# Antibody substitutions against an OmpR/PhoB-type domain-containing protein

Target, an OmpR/PhoB-type domain-containing protein: MTKPFSPKELVARLRAVFRRIETATSTGSEMIRIAGLTLDVPRMRVTSELREIEELTPTEFELLATLTRQPGRVFTRAQLLDAIHGVAFESYERAIDAHIKNIRRKIEVKAGEPKYILTVYGVGYKFADK

Starting antibody Fv, numbered sequentially along each chain: VH: EVQLLESGGGLVQPGGSLRLSCAASGFTLSGYGMSWVRQAPGKGLEWVSAIFEQYGIIYYADSVKGRFTISRDNSKNTLYLQMNSLRAEDTAVYYCAKGKGETAILDFWGQGTLVTVSS VL: DIQMTQSPSSLSASVGDRVTITCRASQSVDDQLNWYQQKPGKAPKLLIYAASKLQSGVPSRFSGSGSGTDFTLTISSLQPEDFATYYCQQLMFDPKTFGQGTKVEIK

A model of the two together, with the target as the first chain:
């Protein structure tokens, strides 16, 4: 199997593997509990007290985890892109908006009236601190 | 009451420099994103530069990158726009504007200062 | 750059009329859309933010609607002080583009 995939594809595969290894060994049993959501970081799973949550992709989970670790902190698209660097190597800043939309569709009661991930208009996104 | 007062505009030759100032009162500058927006005579609005101190973000329009520098002095509660290598197309009224909280929504604008770049 | 196209470019209307101004984005900007009013010789004033939210101190005759690419500013009963140029602005992408403006003249 000398040339079945590109260098970029190889890098993305290795980063995904290393991230899973890091999560399992460095975070151990990390659980983030906020606003009725529970993030099981080693398992990359999110549950809600309010409703069933559709499974997040690894990229979506990493974005949500980044936001929920620092509630109320505004992250720019560039900062969020950096947070998912190992998962979404080819992603551009504008792809962040699509990921946030997908996360909201999965975790918000009404995606058009978000209560968890808030838009800081013209700047970026934050997780609600109340 | 919130006020923004721009100054430092005037007539300058092409290739010259000016520094615009925007003195803020009624609020603390460091708590908000701040922007410069310009309007050429008889034309629409163009977002020129912004500074979002909390995030370490500075924005410049492509037309002014490398020539203009936005900065702020929190001790004087004043925003600045250093304009170098001025061109005729930089002729405009320059408005200083305050963000609504942490956002880039411009909820308060100064009266503007006129910059004219002409031989 | 995202193009923001306003319609109409200008209009004349009588006091009491319902006035509608539209703004179309060249791609979706979600609800990241503002409306400003600018009177001759004055700075712009924020009317509507987040597509539909009324800024504090703005009369309730102003309203905004829409999302994605198509947005509308409505003045339900035009007043003499509403003579101005109106601009939309998208905030989702840099540069944060303004529309070309709509001039409202009162007869």
């Amino acid at each position: 199997m000398t040339k079945p995939f590109s260098p970029k594809e190889l890098v993305a595969r290795l980063r995904a593997v290393f991230r899973r290894i890091e999560t399992a060994t460095s975070t151990g049993s990390e659980m983030i509990r906020i606003a009725g959501l529970t993030l099981d970081v080693p398992r990359m799973r999110v549950t809600s007290e309010l409703r069933e949550i559709e499974e997040l992709t690894p990229t979506e989970f990493e974005l949500l985890a980044t936001l929920t670790r620092q509630p109320g902190r505004v992250f720019t698209r560039a900062q969020l892109l950096d947070a998912i660097h190992g998962v979404a190597f080819e992603s551009y800043e504008r792809a962040i908006d699509a990921h946030i939309k997908n996360i909201r569709r999965k975790i918000e009661v009404k995606a058009g009236e978000p209560k968890y991930i808030l838009t800081v208009y013209g700047v970026g996104y934050k997780f609600a601190d109340k | 009451e919130v006020q923004l007062l721009e100054s430092g505009g005037g007539l300058v030759q092409p290739g010259g420099s000016l520094r615009l100032s925007c003195a803020a009162s009624g609020f603390t500058l460091s708590g908000y994103g701040m922007s410069w927006v310009r309007q050429a005579p008889g034309k629409g609005l163009e977002w020129v530069s912004a500074i979002f101190e909390q995030y370490g973000i500075i924005y410049y329009a492509d037309s002014v990158k490398g020539r203009f520098t936005i900065s702020r002095d929190n001790s004087k509660n004043t925003l600045y726009l250093q304009m170098n290598s001025l061109r005729a197309e930089d002729t405009a009224v320059y408005y200083c504007a305050k963000g609504k909280g942490e956002t880039a929504i411009l909820d308060f604008w100064g009266q503007g200062t006129l910059v004219t770049v002409s031989s | 750059d995202i193009q923001m196209t306003q319609s109409p470019s200008s209009l004349s209307a009588s006091v009491g009329d319902r006035v509608t101004i539209t703004c179309r984005a060249s791609q979706s900007v979600d609800d990241q859309l503002n409306w400003y009013q600018q009177k001759p010789g004055k700075a712009p004033k924020l009317l509507i933010y987040a597509a539909s939210k009324l800024q504090s101190g703005v009369p309730s005759r102003f309203s905004g609607s829409g999302s994605g690419t198509d947005f509308t500013l409505t003045i339900s009963s035009l007043q003499p002080e509403d003579f101005a140029t109106y601009y939309c602005q998208q905030l989702m992408f840099d540069p944060k583009t303004f529309g070309q403006g709509t001039k409202v003249e009162i007869k």

Every structure and binding change described here is a computational prediction, not an experimental observation.

## Trial 1

Q: Heavy-chain I105 and light-chain L91 both rest against target Y121. Do I105P and L91Y together compromise predicted binding?

A: Yes, severely, and no reliable pose emerges. Proline may distort the loop, or tyrosine may crowd target Y121.

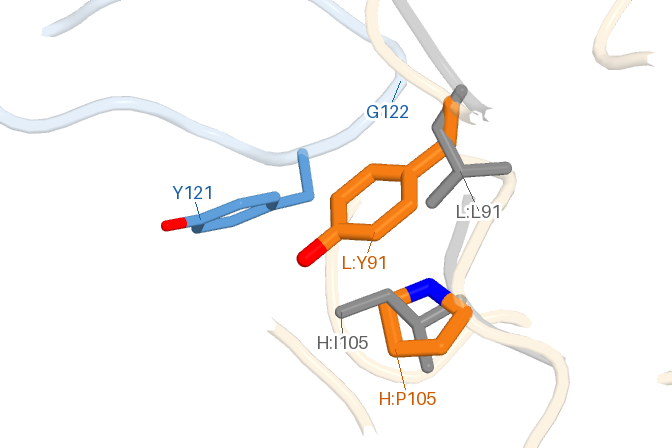
Light-chain L91Y and heavy-chain I105P are overlaid on the starting pose, with old side chains gray, new ones orange, and target Y121 and G122 blue. Dashes in these pictures mark polar contacts in a single prediction; a bond that most other predictions lack is treated as absent in the text.

## Trial 2

Q: Heavy-chain T103 touches target Y121, and light-chain F93 lies against target R94. Would T103L with F93Q hurt the modelled grip?

A: Yes, binding is predicted to weaken. The leucine contacts target V120 instead, and the glutamine hydrogen-bonds to R94. These contacts may not repay the lost packing.

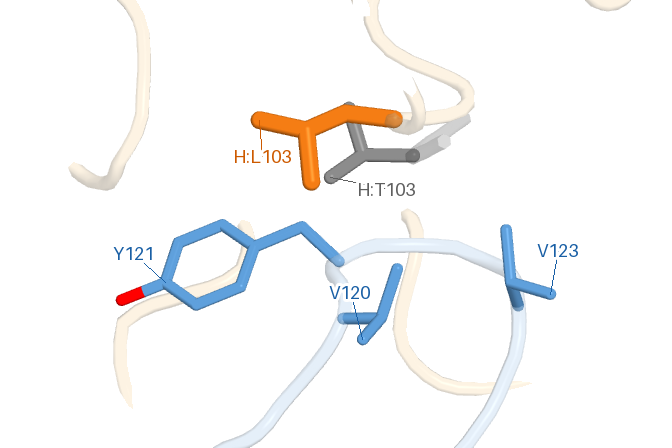
Heavy-chain T103L is shown with target V120, Y121 and V123.

## Trial 3

Q: Light-chain L91 touches target Y121, while light-chain M92 touches target D97 and hydrogen-bonds through its backbone to target R77. What do L91I and M92L do to predicted affinity?

A: They raise it, and this variant becomes the incumbent. The isoleucine reaches target G122 as well as Y121. The leucine keeps the backbone bond and leans on R77 instead of D97. Light-chain D30 gains a salt bridge to target R94, though near the like-charged D97. The reshaped hydrophobic pair may seat the light chain better.

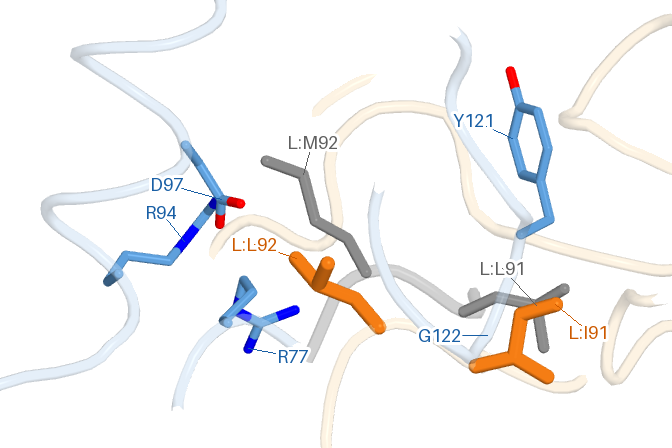
Light-chain L91I and M92L are shown with target R77, R94, D97, Y121 and G122.

## Trial 4

Q: Heavy-chain T103 contacts target V120 and Y121, while light-chain A50 and F93 contact target Y121 and R94, respectively. Do T103Y, A50V and F93E compromise predicted binding?

A: No, it stays about level, and the incumbent remains. The tyrosine and valine keep their predecessors' partners, and the glutamate forms salt bridges with target R77 and R94. However, heavy-chain I105 leaves Y121, and light-chain D30 loses both its R94 bridge and its unfavorable closeness to target D97. Gains and losses plausibly cancel.

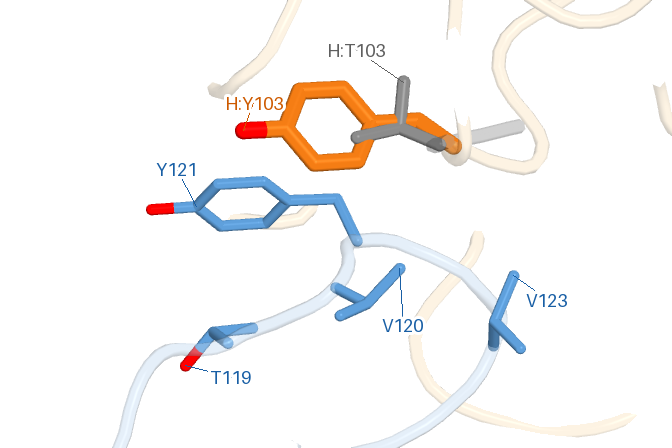
Heavy-chain T103Y is shown with target T119, V120, Y121 and V123.

## Trial 5

Q: Heavy-chain I57 touches target T76, and heavy-chain T103 touches target V120 and Y121. Would I57V with T103V hurt the modelled grip?

A: Yes, predicted binding weakens greatly, with no dependable pose. Lost reach at 57 or the missing hydroxyl at 103 could matter, but no contacts are available to explain so large an effect.

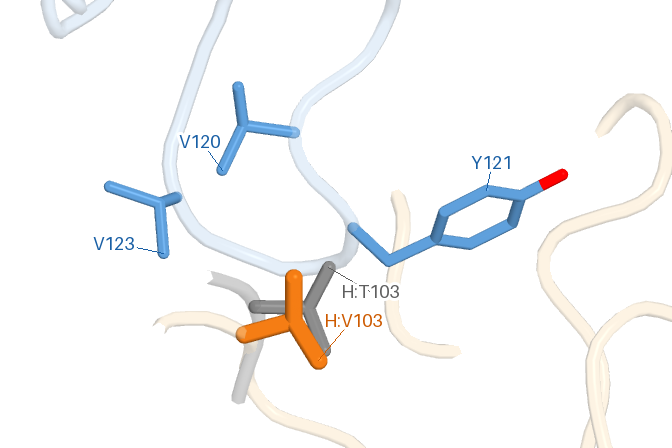
Heavy-chain T103V is shown with target V120, Y121 and V123.

## Trial 6

Q: Heavy-chain I105 lies against target Y121, while light-chain V29 has no consistent target contact. What do I105V and V29I do to predicted affinity?

A: They reduce it. The shorter valine only grazes Y121, and light-chain I29 still lacks a partner. Light-chain Q27 gains a hydrogen bond to target R94, but light-chain D30 loses its bridge there. Heavy-chain E102 and T103 also let go of target K126 and V120, suggesting that the heavy-chain loop has loosened.

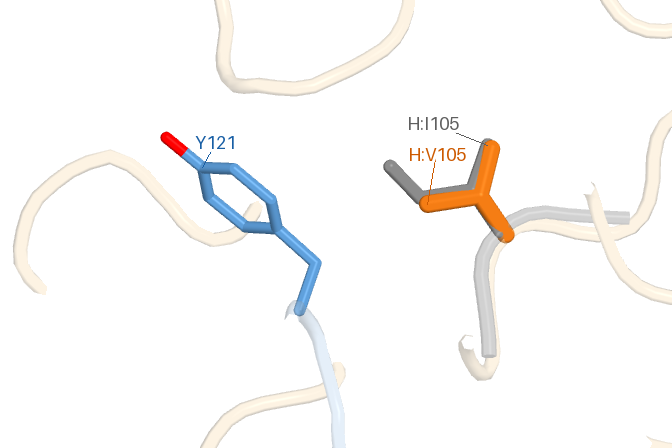
Heavy-chain I105V is shown with target Y121.

## Trial 7

Q: Heavy-chain Y55 contacts target V74 and V123, while heavy-chain Y59 makes no lasting contact. Do Y55H and Y59F compromise predicted binding?

A: They don't; they strengthen it, and both are carried forward. The histidine sits against target R73 and V74 and hydrogen-bonds to the V74 backbone, while the phenylalanine brushes target T76. A compact polar ring at 55 probably suits this target loop, though neither substitution is tested alone.

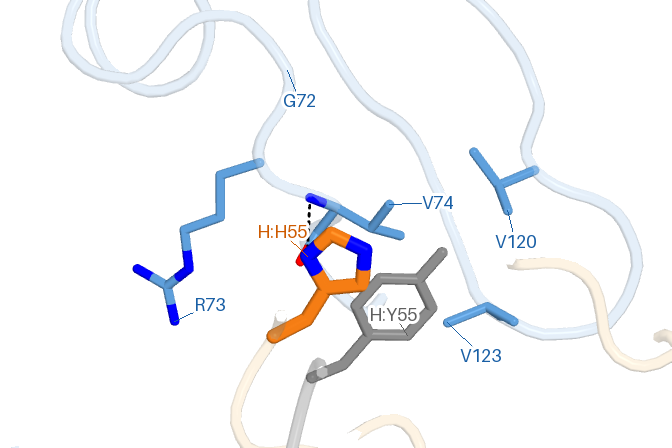
Heavy-chain Y55H is shown with target G72, R73, V74 and V123.

## Trial 8

Q: Heavy-chain H55 touches target R73 and V74, bonding to the latter's backbone, and heavy-chain I57 touches target T76. Would H55W with I57M hurt the modelled grip?

A: Yes, binding is expected to weaken. The methionine spans target V74, T76 and V123, but the tryptophan finds no stable contact. It may be too bulky to take over histidine's hydrogen bond.

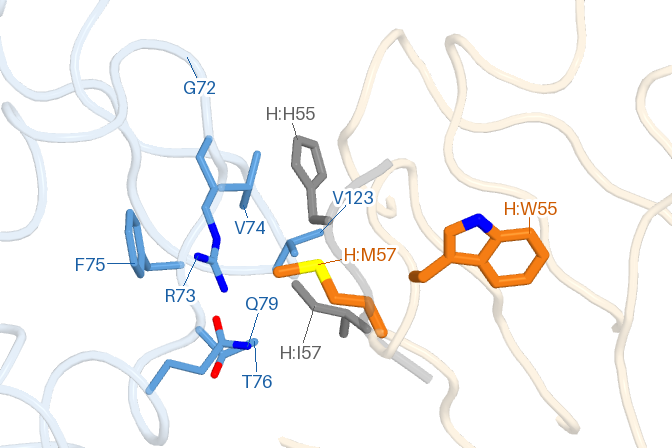
Heavy-chain H55W and I57M are shown with target R73, V74, T76 and V123.

## Trial 9

Q: Heavy-chain I57 rests on target T76, and the backbone of light-chain L92 bonds to target R77. What do I57E and L92D do to predicted affinity?

A: They reduce it sharply, and the antibody cannot be placed with confidence. Both replace a hydrophobic side chain with an acid, whose charge may be costly to bury.

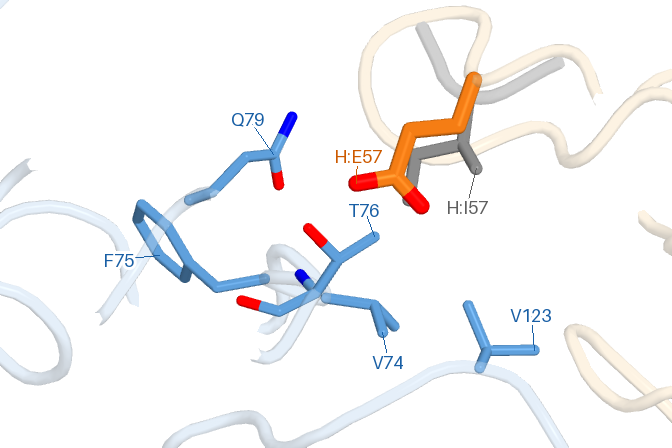
Heavy-chain I57E is overlaid on the incumbent's pose near target V74, T76, Q79 and V123.

## Trial 10

Q: Heavy-chain F52 touches target V123. Heavy-chain A104 touches target G122 and bonds backbone to backbone with target Y121. Light-chain K96 touches G122 and bonds to its backbone. Do F52I, A104L and K96R compromise predicted binding?

A: No, they strengthen it, and all three join the incumbent. The isoleucine keeps V123, the leucine adds V123 to alanine's contacts, and the arginine retains just the hydrogen bond. Heavy-chain I57 now also reaches V123, and heavy-chain F59 settles against target T76. Fuller hydrophobic cover of V123 may explain the shared gain.

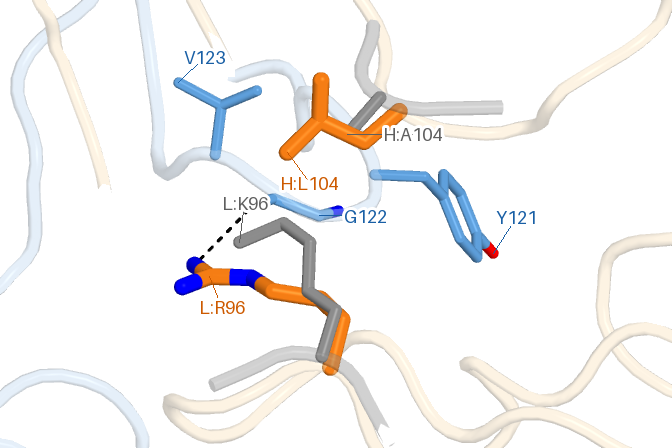
Heavy-chain A104L and light-chain K96R are shown with target Y121, G122 and V123.

## Trial 11

Q: Heavy-chain I52 contacts target V123, light-chain S28 grazes target R94, and light-chain D30 forms a salt bridge with R94 near target D97. Would I52R, S28R and D30S hurt the modelled grip?

A: Yes, predicted binding falls steeply, leaving no trustworthy pose. Likely causes are a charge beside hydrophobic V123 and, near positive R94, the loss of an acid and the arrival of another arginine.

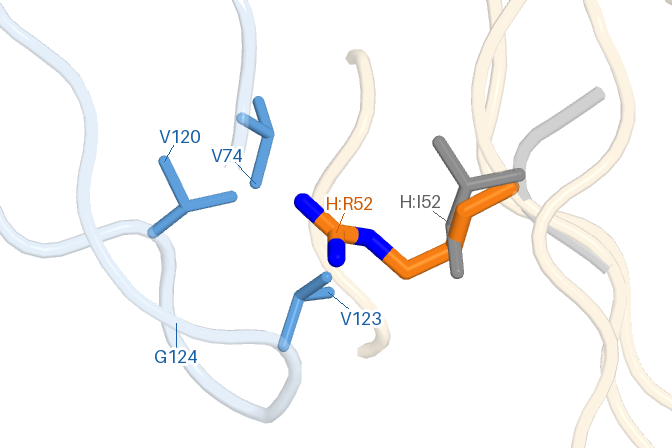
Heavy-chain I52R is overlaid on the incumbent's pose near target V74, V120 and V123.

## Trial 12

Q: Heavy-chain I57 contacts target V74, T76 and V123, while light-chain D31 touches and hydrogen-bonds to target Y121. What do I57L and D31M do to predicted affinity?

A: They reduce it greatly. The leucine keeps only T76, and the methionine skims Y121 without a hydrogen bond. Heavy-chain E102 gains contact with target V120, apparently too little to replace isoleucine's fit and aspartate's bond.

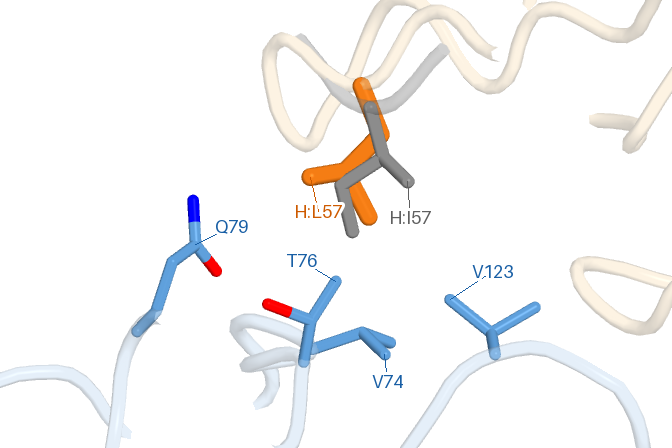
Heavy-chain I57L is shown with target V74, T76, Q79 and V123.

## Trial 13

Q: Heavy-chain T103 touches target V120 and Y121, while light-chain D31 and R96 hydrogen-bond to target Y121 and the G122 backbone, respectively. Do T103N, D31P and R96N compromise predicted binding?

A: Yes, badly, and no convincing pose is found. Proline cannot make aspartate's side-chain bond, and asparagine at 96 may be too short to reach G122.

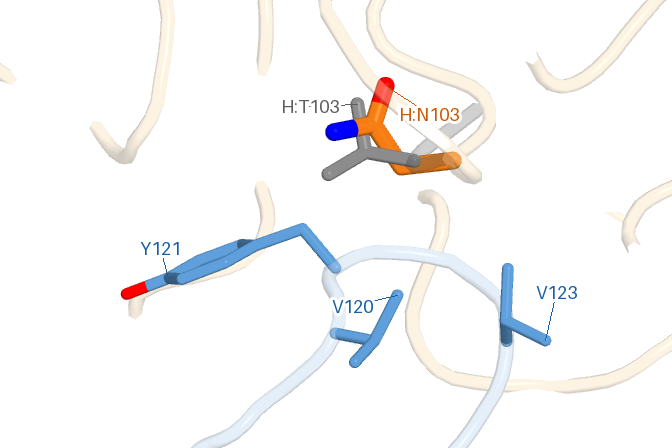
Heavy-chain T103N is overlaid on the incumbent's pose near target V120, Y121 and V123.

## Trial 14

Q: Heavy-chain I57 covers target V74, T76 and V123, and light-chain R96 bonds to the backbone of target G122. Would I57R with R96N hurt the modelled grip?

A: Yes, binding is predicted to be far weaker, and the pose is uncertain. Arginine probably suits the largely nonpolar patch poorly, while asparagine may again fall short of G122.

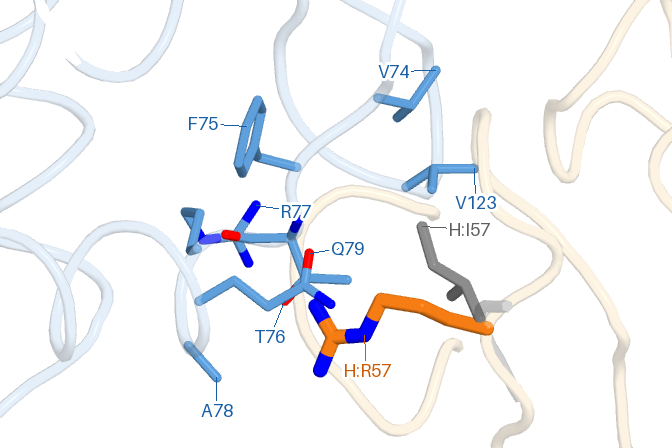
Heavy-chain I57R is overlaid on the incumbent's pose near target V74, T76, R77 and V123.

## Trial 15

Q: Heavy-chain I105 and light-chain D31 both touch target Y121, and the aspartate also hydrogen-bonds to it. What do I105P and D31E do to predicted affinity?

A: They cut it sharply. The proline still contacts Y121, but the glutamate scarcely meets it and the hydrogen bond disappears. Since charge is unchanged, length may matter at 31, although the proline could contribute too.

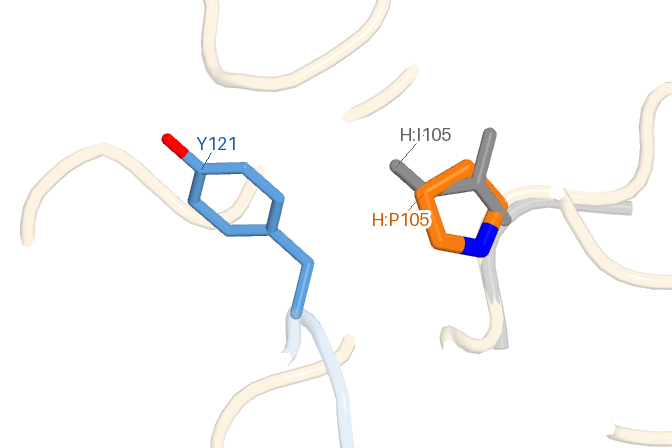
Heavy-chain I105P is shown with target Y121.

## Trial 16

Q: Heavy-chain I52 touches target V123, while light-chain L92 leans on target R77 and bonds to it through its own backbone. Do I52G and L92Q compromise predicted binding?

A: Yes, severely, with no reliable placement on the target. Glycine removes a side chain and glutamine makes another polar, so packing probably suffers at both sites.

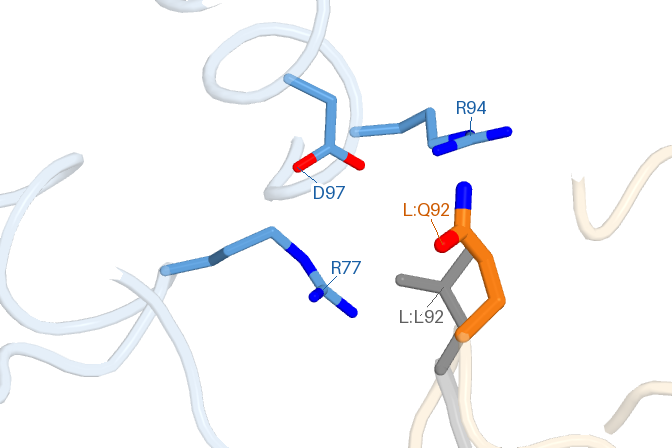
Light-chain L92Q is overlaid on the incumbent's pose near target R77, R94 and D97.

## Trial 17

Q: Heavy-chain T103 touches target V120 and Y121. Heavy-chain L104 touches target G122 and V123 and bonds backbone to backbone with Y121. Would T103G with L104I hurt the modelled grip?

A: Yes, binding is expected to weaken. The glycine only brushes V120, Y121 and V123. The isoleucine keeps the backbone bond and G122 but loses V123. Thinner hydrophobic cover is the likely cost.

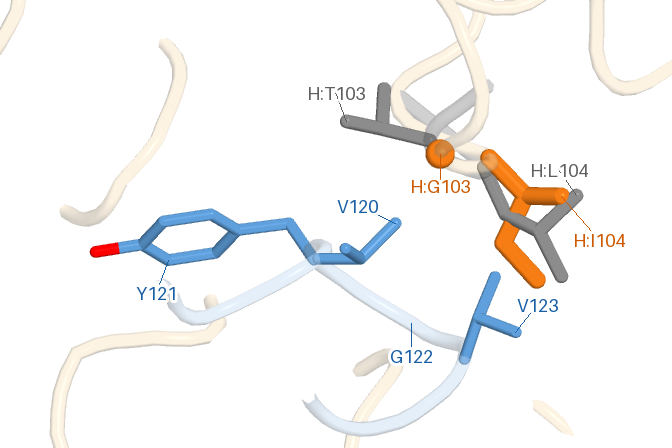
Heavy-chain T103G and L104I are shown with target V120, Y121, G122 and V123.

## The final design

The best design overall comes from trial 10: VH: EVQLLESGGGLVQPGGSLRLSCAASGFTLSGYGMSWVRQAPGKGLEWVSAIIEQHGIIFYADSVKGRFTISRDNSKNTLYLQMNSLRAEDTAVYYCAKGKGETLILDFWGQGTLVTVSS VL: DIQMTQSPSSLSASVGDRVTITCRASQSVDDQLNWYQQKPGKAPKLLIYAASKLQSGVPSRFSGSGSGTDFTLTISSLQPEDFATYYCQQILFDPRTFGQGTKVEIK

It carries heavy-chain F52I, Y55H, Y59F and A104L, plus light-chain L91I, M92L and K96R. Its predicted binding is far better than the starting antibody's, and its interface is modelled with confidence.

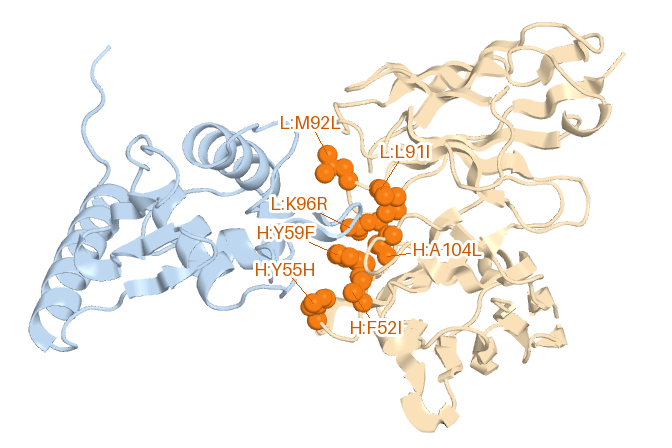
The whole final complex shows the target in pale blue, the antibody in pale orange, and side chains that differ from the start as orange spheres.

## What this target wants from a binder

Because substitutions always come in groups, preferences at single positions are inferences.

The predictions favor enclosing target Y121, G122 and V123. Around Y121, they favor isoleucine at heavy-chain 105 and light-chain 91, with a short hydrogen-bonding aspartate at light-chain 31. Heavy-chain T103 covers both V120 and Y121, as tyrosine also can. The target backbone here takes hydrogen bonds from the backbone of heavy-chain 104, from light-chain Q32, and from a long lysine or arginine at light-chain 96.

Over target V74, T76 and V123, the predictions favor hydrophobic heavy-chain I52, I57, F59 and L104, with compact heavy-chain H55 bonding to the V74 backbone. The target's basic residues accept both acids and packing partners: heavy-chain E102 pairs with K126, light-chain D30 and F93 meet R94, and light-chain L92 meets R77.

The predictions disfavor designs with charge at heavy-chain 52 or 57, tryptophan at heavy-chain 55, polar side chains at light-chain 92, or glycine or proline replacing a contact residue. Even conservative swaps at heavy-chain 57 and 105 or light-chain 31 accompany predicted losses, suggesting that shape and reach need preserving along with chemical class.